# Swapping side chains on a minibinder for a DUF1330 protein

The target was a DUF1330 domain-containing protein from Actinomycetes, and the sequence used may be a single domain of it. The site lay along one helix, its adjoining loop and the neighbouring strands. Nothing was tested at the bench, so all structures and binding outcomes here are computed predictions.

Target sequence: MSKGYVIFTEKISDSDALAAYSAAAVPSVIAAGGTAIIAGPPHLVAEGNWHGDITVVLEFESVATANAWYTGPDYQAVIAQRHEAATSNVVILEGFTPPTLA

Starting binder, 77 residues: SEEERLLEQAERNIEFFVAMLMIIKEKAEDDGEDPEEIIESAFAAFKKGLKKQFKDFGEEFQEELERLFDREFEELQ

Computed backbone of the complex, before any changes:
Amino acid sequence: MSKGYVIFTEKISDSDALAAYSAAAVPSVIAAGGTAIIAGPPHLVAEGNWHGDITVVLEFESVATANAWYTGPDYQAVIAQRHEAATSNVVILEGFTPPTLA
Amino acid sequence: SEEERLLEQAERNIEFFVAMLMIIKEKAEDDGEDPEEIIESAFAAFKKGLKKQFKDFGEEFQEELERLFDREFEELQ
């Protein structure tokens, strides 16, 4: 089964709010079986424009699990805090599954 | 075991939270703000919430989780 990914690009506007949001949100990621695999500023914007001061990539067991986390009550209870802390782009993506060799 | 896998996942997400706090600390300093109270308050709230989430897990799990918190808090000092 392909993994699911949630990618955030965040332009920070309130550091206190971001810290509070992060403390409240990360437990919900753990409860949903998610793991952060990228968190930080872009090392290099090689071409084009990149939104945000930081990029976060969360990995879940499937895109269905990623969707369930994002729309679920635990995360939705704190999502307004992210909106207060940062302007964000958020996308949910399905990882590819390589063909199985017989 | 399932507990070992969950502890490994929790470790990675605790590291993620600390990475976020380090970024927030740097931005607060760049903005001329003192980040110490923000960092301590956020870490305390995170620790409290995560301990509550895992309250039903066994004693060894709780000890490992506490060790992870102590280790990662040192990174913020």

The binder met the site with its first two helices. Each design made a pair of swaps in the baseline, the best binder so far, which at first was the starting sequence.

## Design 1

With valine in place of Ile24 and arginine in place of Lys47, the bottom line was improved predicted binding. Valine, in the first helix, kept isoleucine's contacts with the target's Ser15, Leu18 and Ala19, while the binder's Met20 now reached that leucine too. A smaller branched side chain may have let the helices sit closer. Position 47 made no steady target contact either way, though its contribution could not be separated. Both swaps entered the baseline.

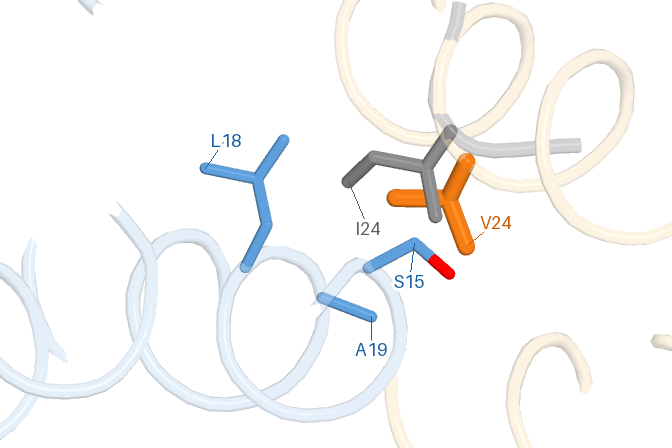
Valine (orange) in place of the binder's Ile24 (gray), with the target's Ser15, Leu18 and Ala19 in blue. Each close-up shows one of several predicted models, with close polar atoms joined by dashes; the text goes by what most predictions agree on, which may be fewer bonds.

## Design 2

Predicted engagement by the variant with tryptophan in place of Ala19 and valine in place of Lys27 was essentially unchanged. Where alanine had only grazed the target's Ala39, tryptophan lay against it and hydrogen-bonded to its backbone. Valine kept lysine's contact with the target's Ser15 but fell short of Ile12. Gains and losses may have cancelled, and the baseline stayed.

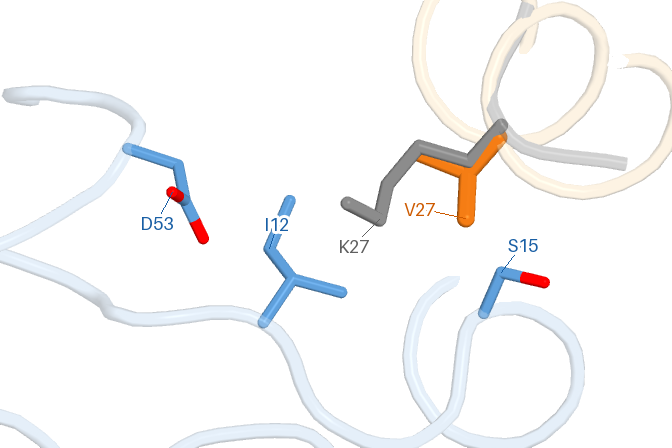
Valine in place of Lys27, near the target's Ile12, Ser15 and Asp53.

## Design 3

This design had lysine in place of Ser41 and valine in place of Gln53, and was predicted to bind more strongly than the baseline. In the second helix, valine added the target's Pro27 to glutamine's contact with Ala31, plausibly because a compact apolar group suits those apolar neighbours. The binder's Asn13 regained a hydrogen bond to the target's Ala36 backbone, lost in design 1. Position 41 stayed clear of the target. Both swaps were carried forward.

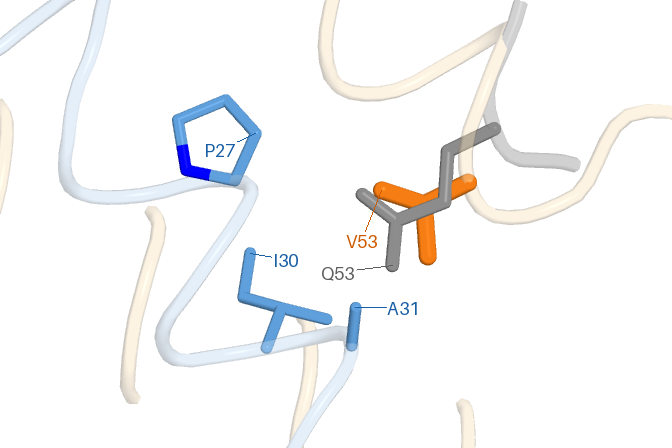
Valine in place of Gln53, beside the target's Pro27, Ile30 and Ala31.

## Design 4

Given tyrosine in place of Phe17 and tryptophan in place of Ala45, the binder's hold was predicted to loosen sharply. Tyrosine kept the contacts with the target's Ser22 and Ala23 and hydrogen-bonded to its Ala19 backbone. Tryptophan reached the target's Ala20, where alanine had merely brushed Ala23. However, the binder's Leu21 and Ala42 both left the target's Ala19, suggesting that added bulk wedged the helices apart. Neither swap was kept.

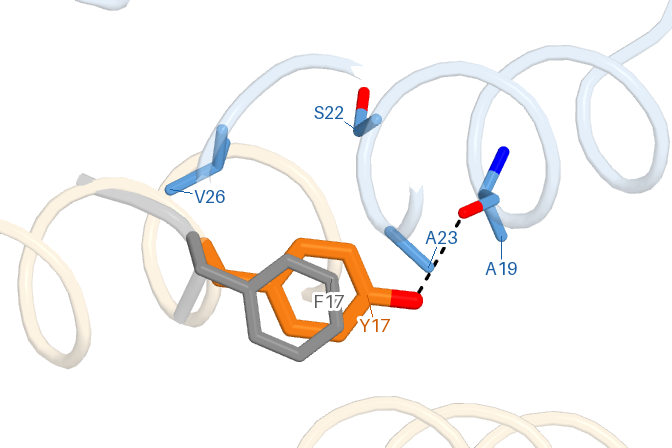
Tyrosine in place of Phe17, with the target's Ala19, Ser22, Ala23 and Val26.

## Design 5

For glutamate in place of Ala42 and phenylalanine in place of Gly49, the upshot was poorer predicted binding. Glutamate extended alanine's contact with the target's Ala19 to Ala20, and phenylalanine spread over its Ala23, Ala24 and Pro27, where glycine had hardly made contact. But the binder's Gln9 and Phe46 stopped resting against the target's Ile30. A carboxylate facing methyl groups may also have shed water without compensation. The baseline stood.

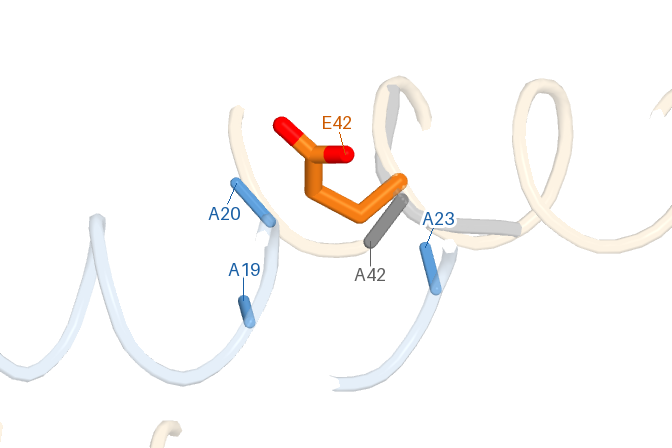
Glutamate in place of Ala42, opposite the target's Ala19, Ala20 and Ala23.

## Design 6

With tyrosine in place of Lys27 and phenylalanine in place of Ala42, modelled engagement waned markedly. Lysine's salt bridge to the target's Asp53, seen in this baseline, became a hydrogen bond. Phenylalanine covered the target's Ala19, Ala20 and Ala23, while the binder's Ile38 lost the target's Asp16. Position 42 may have had little room for anything beyond alanine, though the lost charge could also have mattered. Both swaps were dropped.

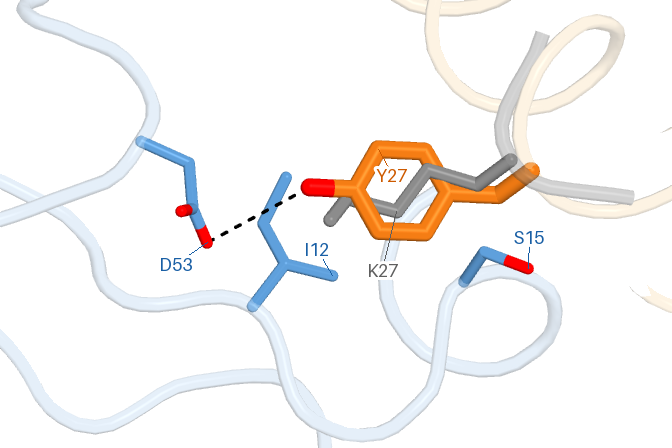
Tyrosine in place of Lys27, with the target's Ile12, Ser15 and Asp53.

## Design 7

Here phenylalanine went in place of Val24 and alanine in place of Gly49, and the binder was expected to bind more weakly than the baseline. The ring added the target's Ile12 to valine's contacts, and alanine met its Pro27. Meanwhile the binder's Met20 lost the target's Leu18, and Phe16 lost its Leu58. As in design 1, position 24 seemed better served by a small side chain. The baseline was retained.

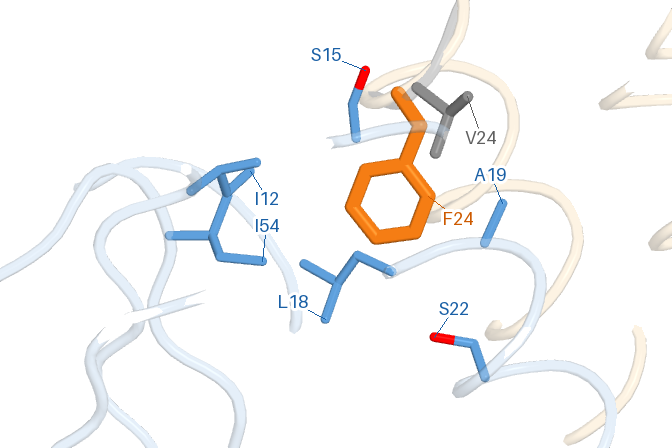
Phenylalanine in place of Val24, among the target's Ile12, Ser15, Leu18 and Ala19.

## Design 8

With leucine in place of Gln9 and proline in place of Phe17, the predicted grip slackened greatly. Leucine could not reproduce glutamine's hydrogen bonds to the target's Ile30 and Gly34 backbone. Proline still touched the target's Ser22 and Ala23, but lacks the amide hydrogen a helix needs and probably distorted the first one. Further along, the binder's Ile23 lost the target's Ile54. Neither swap went forward.

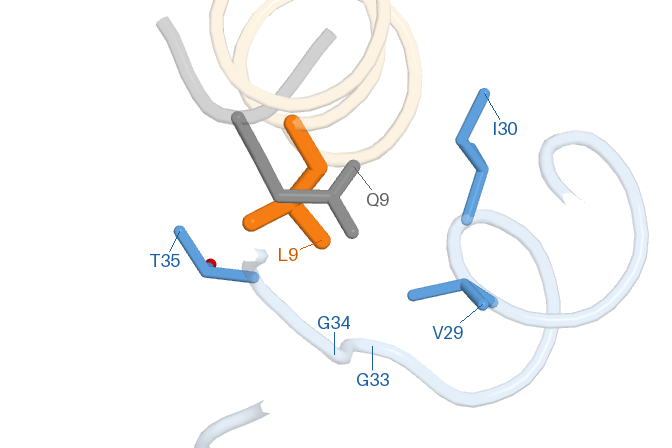
Leucine in place of Gln9, by the target's Ile30, Gly33 and Gly34.

## Design 9

Valine in place of Leu50 and asparagine in place of Gln62 came out with improved predicted binding. Leucine had been only skimming the target's Pro27 and Ile30 in the baseline, whereas valine settled against both. Branching close to the backbone may have fitted this apolar patch better. Position 62, in the third helix, had no steady target contact before or after. The pair joined the baseline.

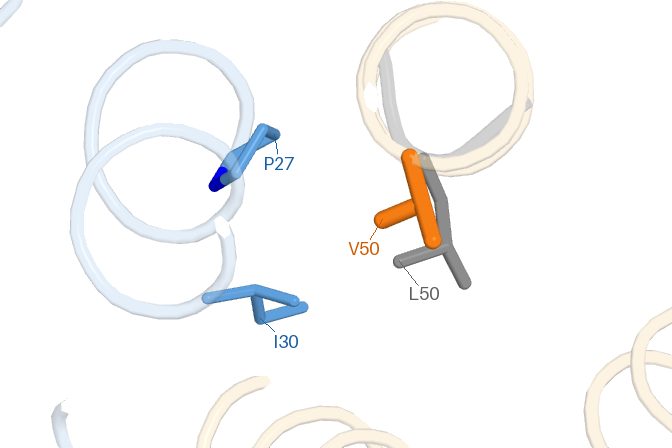
Valine in place of Leu50, against the target's Pro27 and Ile30.

## Design 10

Computed engagement fell steeply for the variant with histidine in place of Asn13 and phenylalanine in place of Val53. Asparagine had hydrogen-bonded to the target's backbone at Gly34 and Ala36; histidine kept only the Gly34 bond. Phenylalanine traded the target's Pro27 for Ile30, and the binder's Gln9 lost its contacts with that isoleucine. The rings may have crowded this end of the site. The baseline remained.

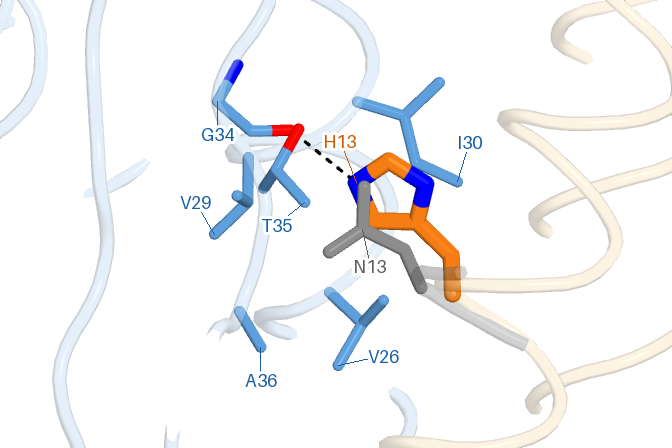
Histidine in place of Asn13, near the target's Val26, Ile30, Gly34 and Ala36.

## Design 11

This binder carried leucine in place of Gln9 and arginine in place of Lys25, and was predicted to bind about as strongly as the baseline. Leucine again gave up glutamine's hydrogen bonds but lay against the target's Ile30 and Gly33, while position 25 remained out of contact. Those bonds therefore looked dispensable, pointing to proline as the likelier problem in design 8. The swaps were not adopted.

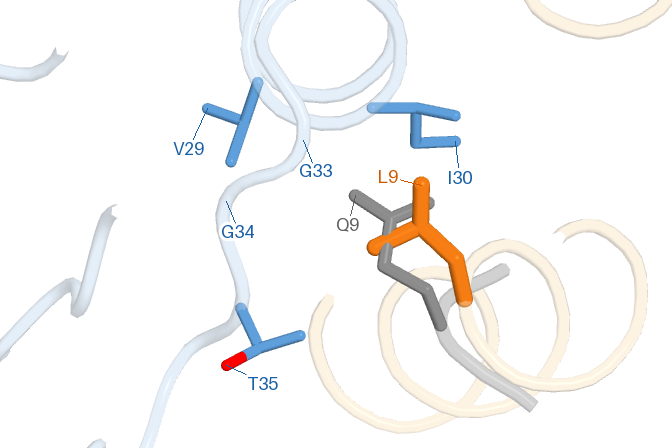
Leucine in place of Gln9, alongside the target's Ile30, Gly33 and Gly34.

## Design 12

Once threonine stood in place of Asn13 and glutamate in place of Ala42, the hold was expected to loosen. Threonine still touched the target's Ile30 but, perhaps being too short, made neither of asparagine's hydrogen bonds. Glutamate again faced the target's Ala19 and Ala20, which offer no counter-charge. Either swap could have been responsible, and both were discarded.

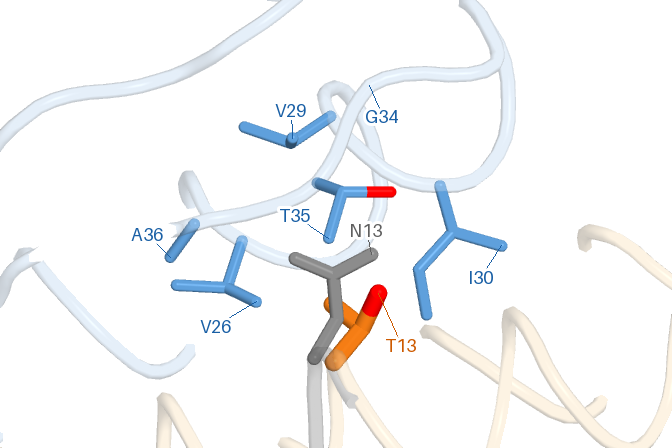
Threonine in place of Asn13, with the target's Ile30, Gly34 and Ala36.

## Design 13

The result for proline in place of Lys27 and methionine in place of Val53 was much poorer predicted binding. Proline lost lysine's contacts with the target's Ile12 and Ser15 and probably disturbed the first helix. Methionine added the target's Ile30 to valine's contacts, but the binder's Val50 lost that same residue, as though displaced. The baseline was left as it was.

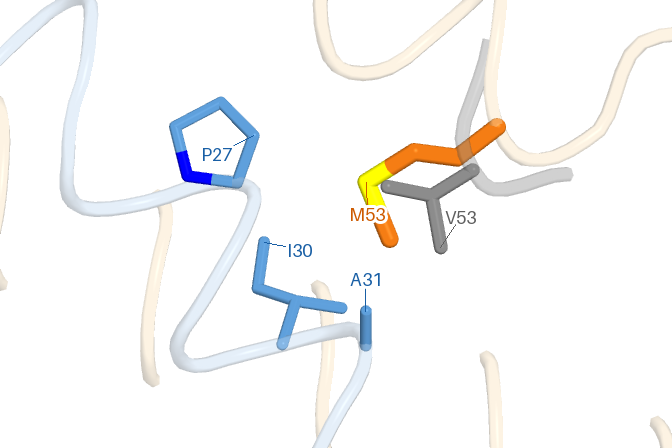
Methionine in place of Val53, beside the target's Pro27, Ile30 and Ala31.

## Design 14

With methionine in place of Lys27 and leucine in place of Gly49, predicted engagement persisted at about the same level. Methionine preserved the contacts with the target's Ile12 and Ser15, suggesting that lysine's charge was not essential. Leucine reached the target's Pro27, but the binder's Val53 let go of it, so the gain may have been merely an exchange. Neither swap was retained.

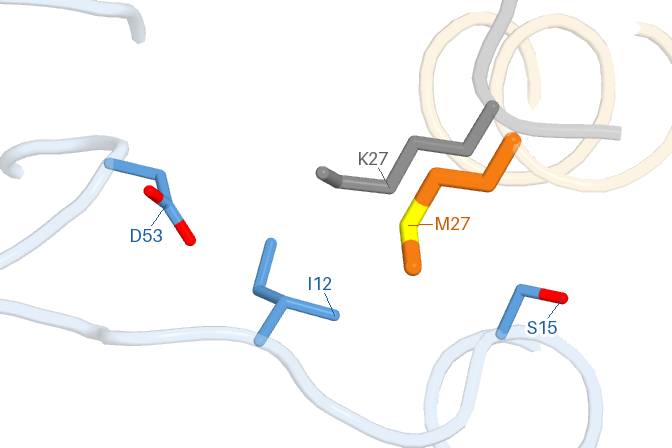
Methionine in place of Lys27, near the target's Ile12, Ser15 and Asp53.

## Design 15

Built with glutamine in place of Asn13 and isoleucine in place of Val50, this binder was modelled as binding far more weakly than the baseline. Glutamine hydrogen-bonded to the target's Thr35 instead of the Gly34 and Ala36 backbone, and the binder's Gln9 lost the target's Ile30 and Gly33. Isoleucine kept valine's contacts, so the longer amide was the likelier cause. The baseline held.

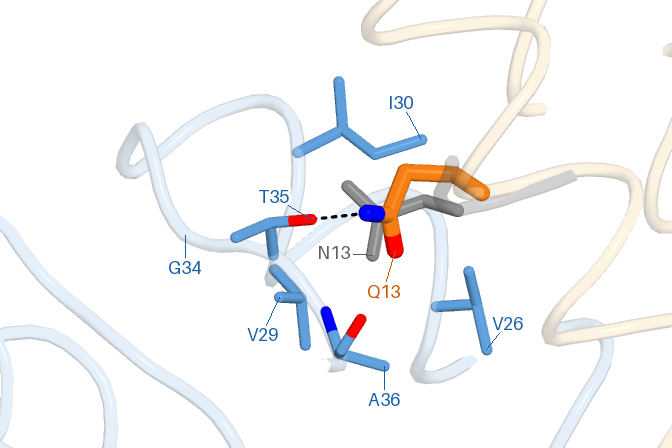
Glutamine in place of Asn13, with the target's Ile30, Gly34, Thr35 and Ala36.

## Design 16

Given tryptophan in place of Leu21 and proline in place of Lys27, the predicted hold weakened severely. Tryptophan touched only the target's Ala19, as leucine had, and proline again made no steady contact. The binder's Phe16, Ile23 and Ile38 lost the target's Leu58, Ile54 and Asp16 respectively, a spread of losses consistent with a distorted helix. Both swaps were set aside.

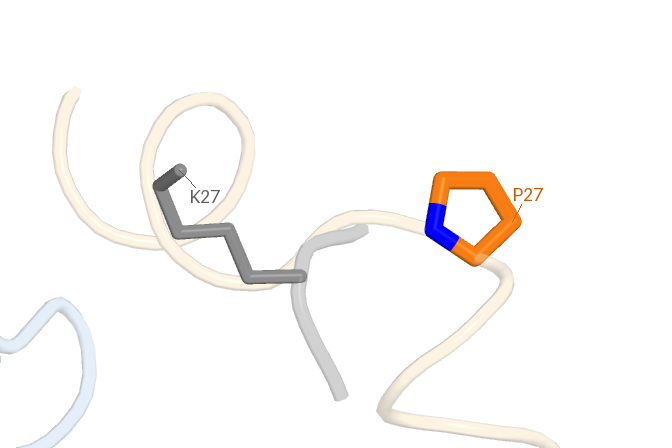
Proline in place of Lys27, with the old binder laid onto the new pose and no target residue close enough to draw.

## What this target wants from a binder

The best binder was design 9, which carried Val24, Lys41, Arg47, Val50, Val53 and Asn62. It was predicted to bind far better than the start, with a confidently modelled interface.

Final sequence: SEEERLLEQAERNIEFFVAMLMIVKEKAEDDGEDPEEIIEKAFAAFRKGVKKVFKDFGEEFNEELERLFDREFEELQ

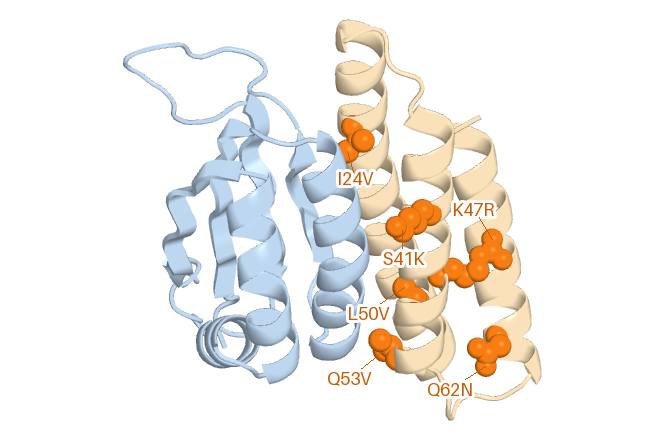
The final complex, with the target pale blue, the binder pale orange and side chains that differ from the start as orange spheres.

The predictions favored a close, largely apolar fit. In the first helix, Phe16 lay among the target's Val26, Ala36, Ala39, Val56 and Leu58, while Met20 and Ile23 covered its Ile54; these positions were never varied. Phe17 met the target's Ser22 and Ala23. The preferred polar residue was Asn13, whose short amide reached the target's Gly34 and Ala36 backbone, and every design replacing it fared worse. Positions 9 and 27 were more tolerant, accepting leucine and methionine respectively.

Against the target's helix, the predictions favored compact side chains: valine at 24, alanine at 42, and valines at 50 and 53, which joined the binder's Phe46 and Phe54 around the target's Pro27 and Ile30. They argued against proline in the first helix, charge or bulk at 42, and large side chains at 24 or 53. Because swaps came in pairs, these preferences remain inferences, but a larger side chain's new contacts repeatedly came with losses elsewhere.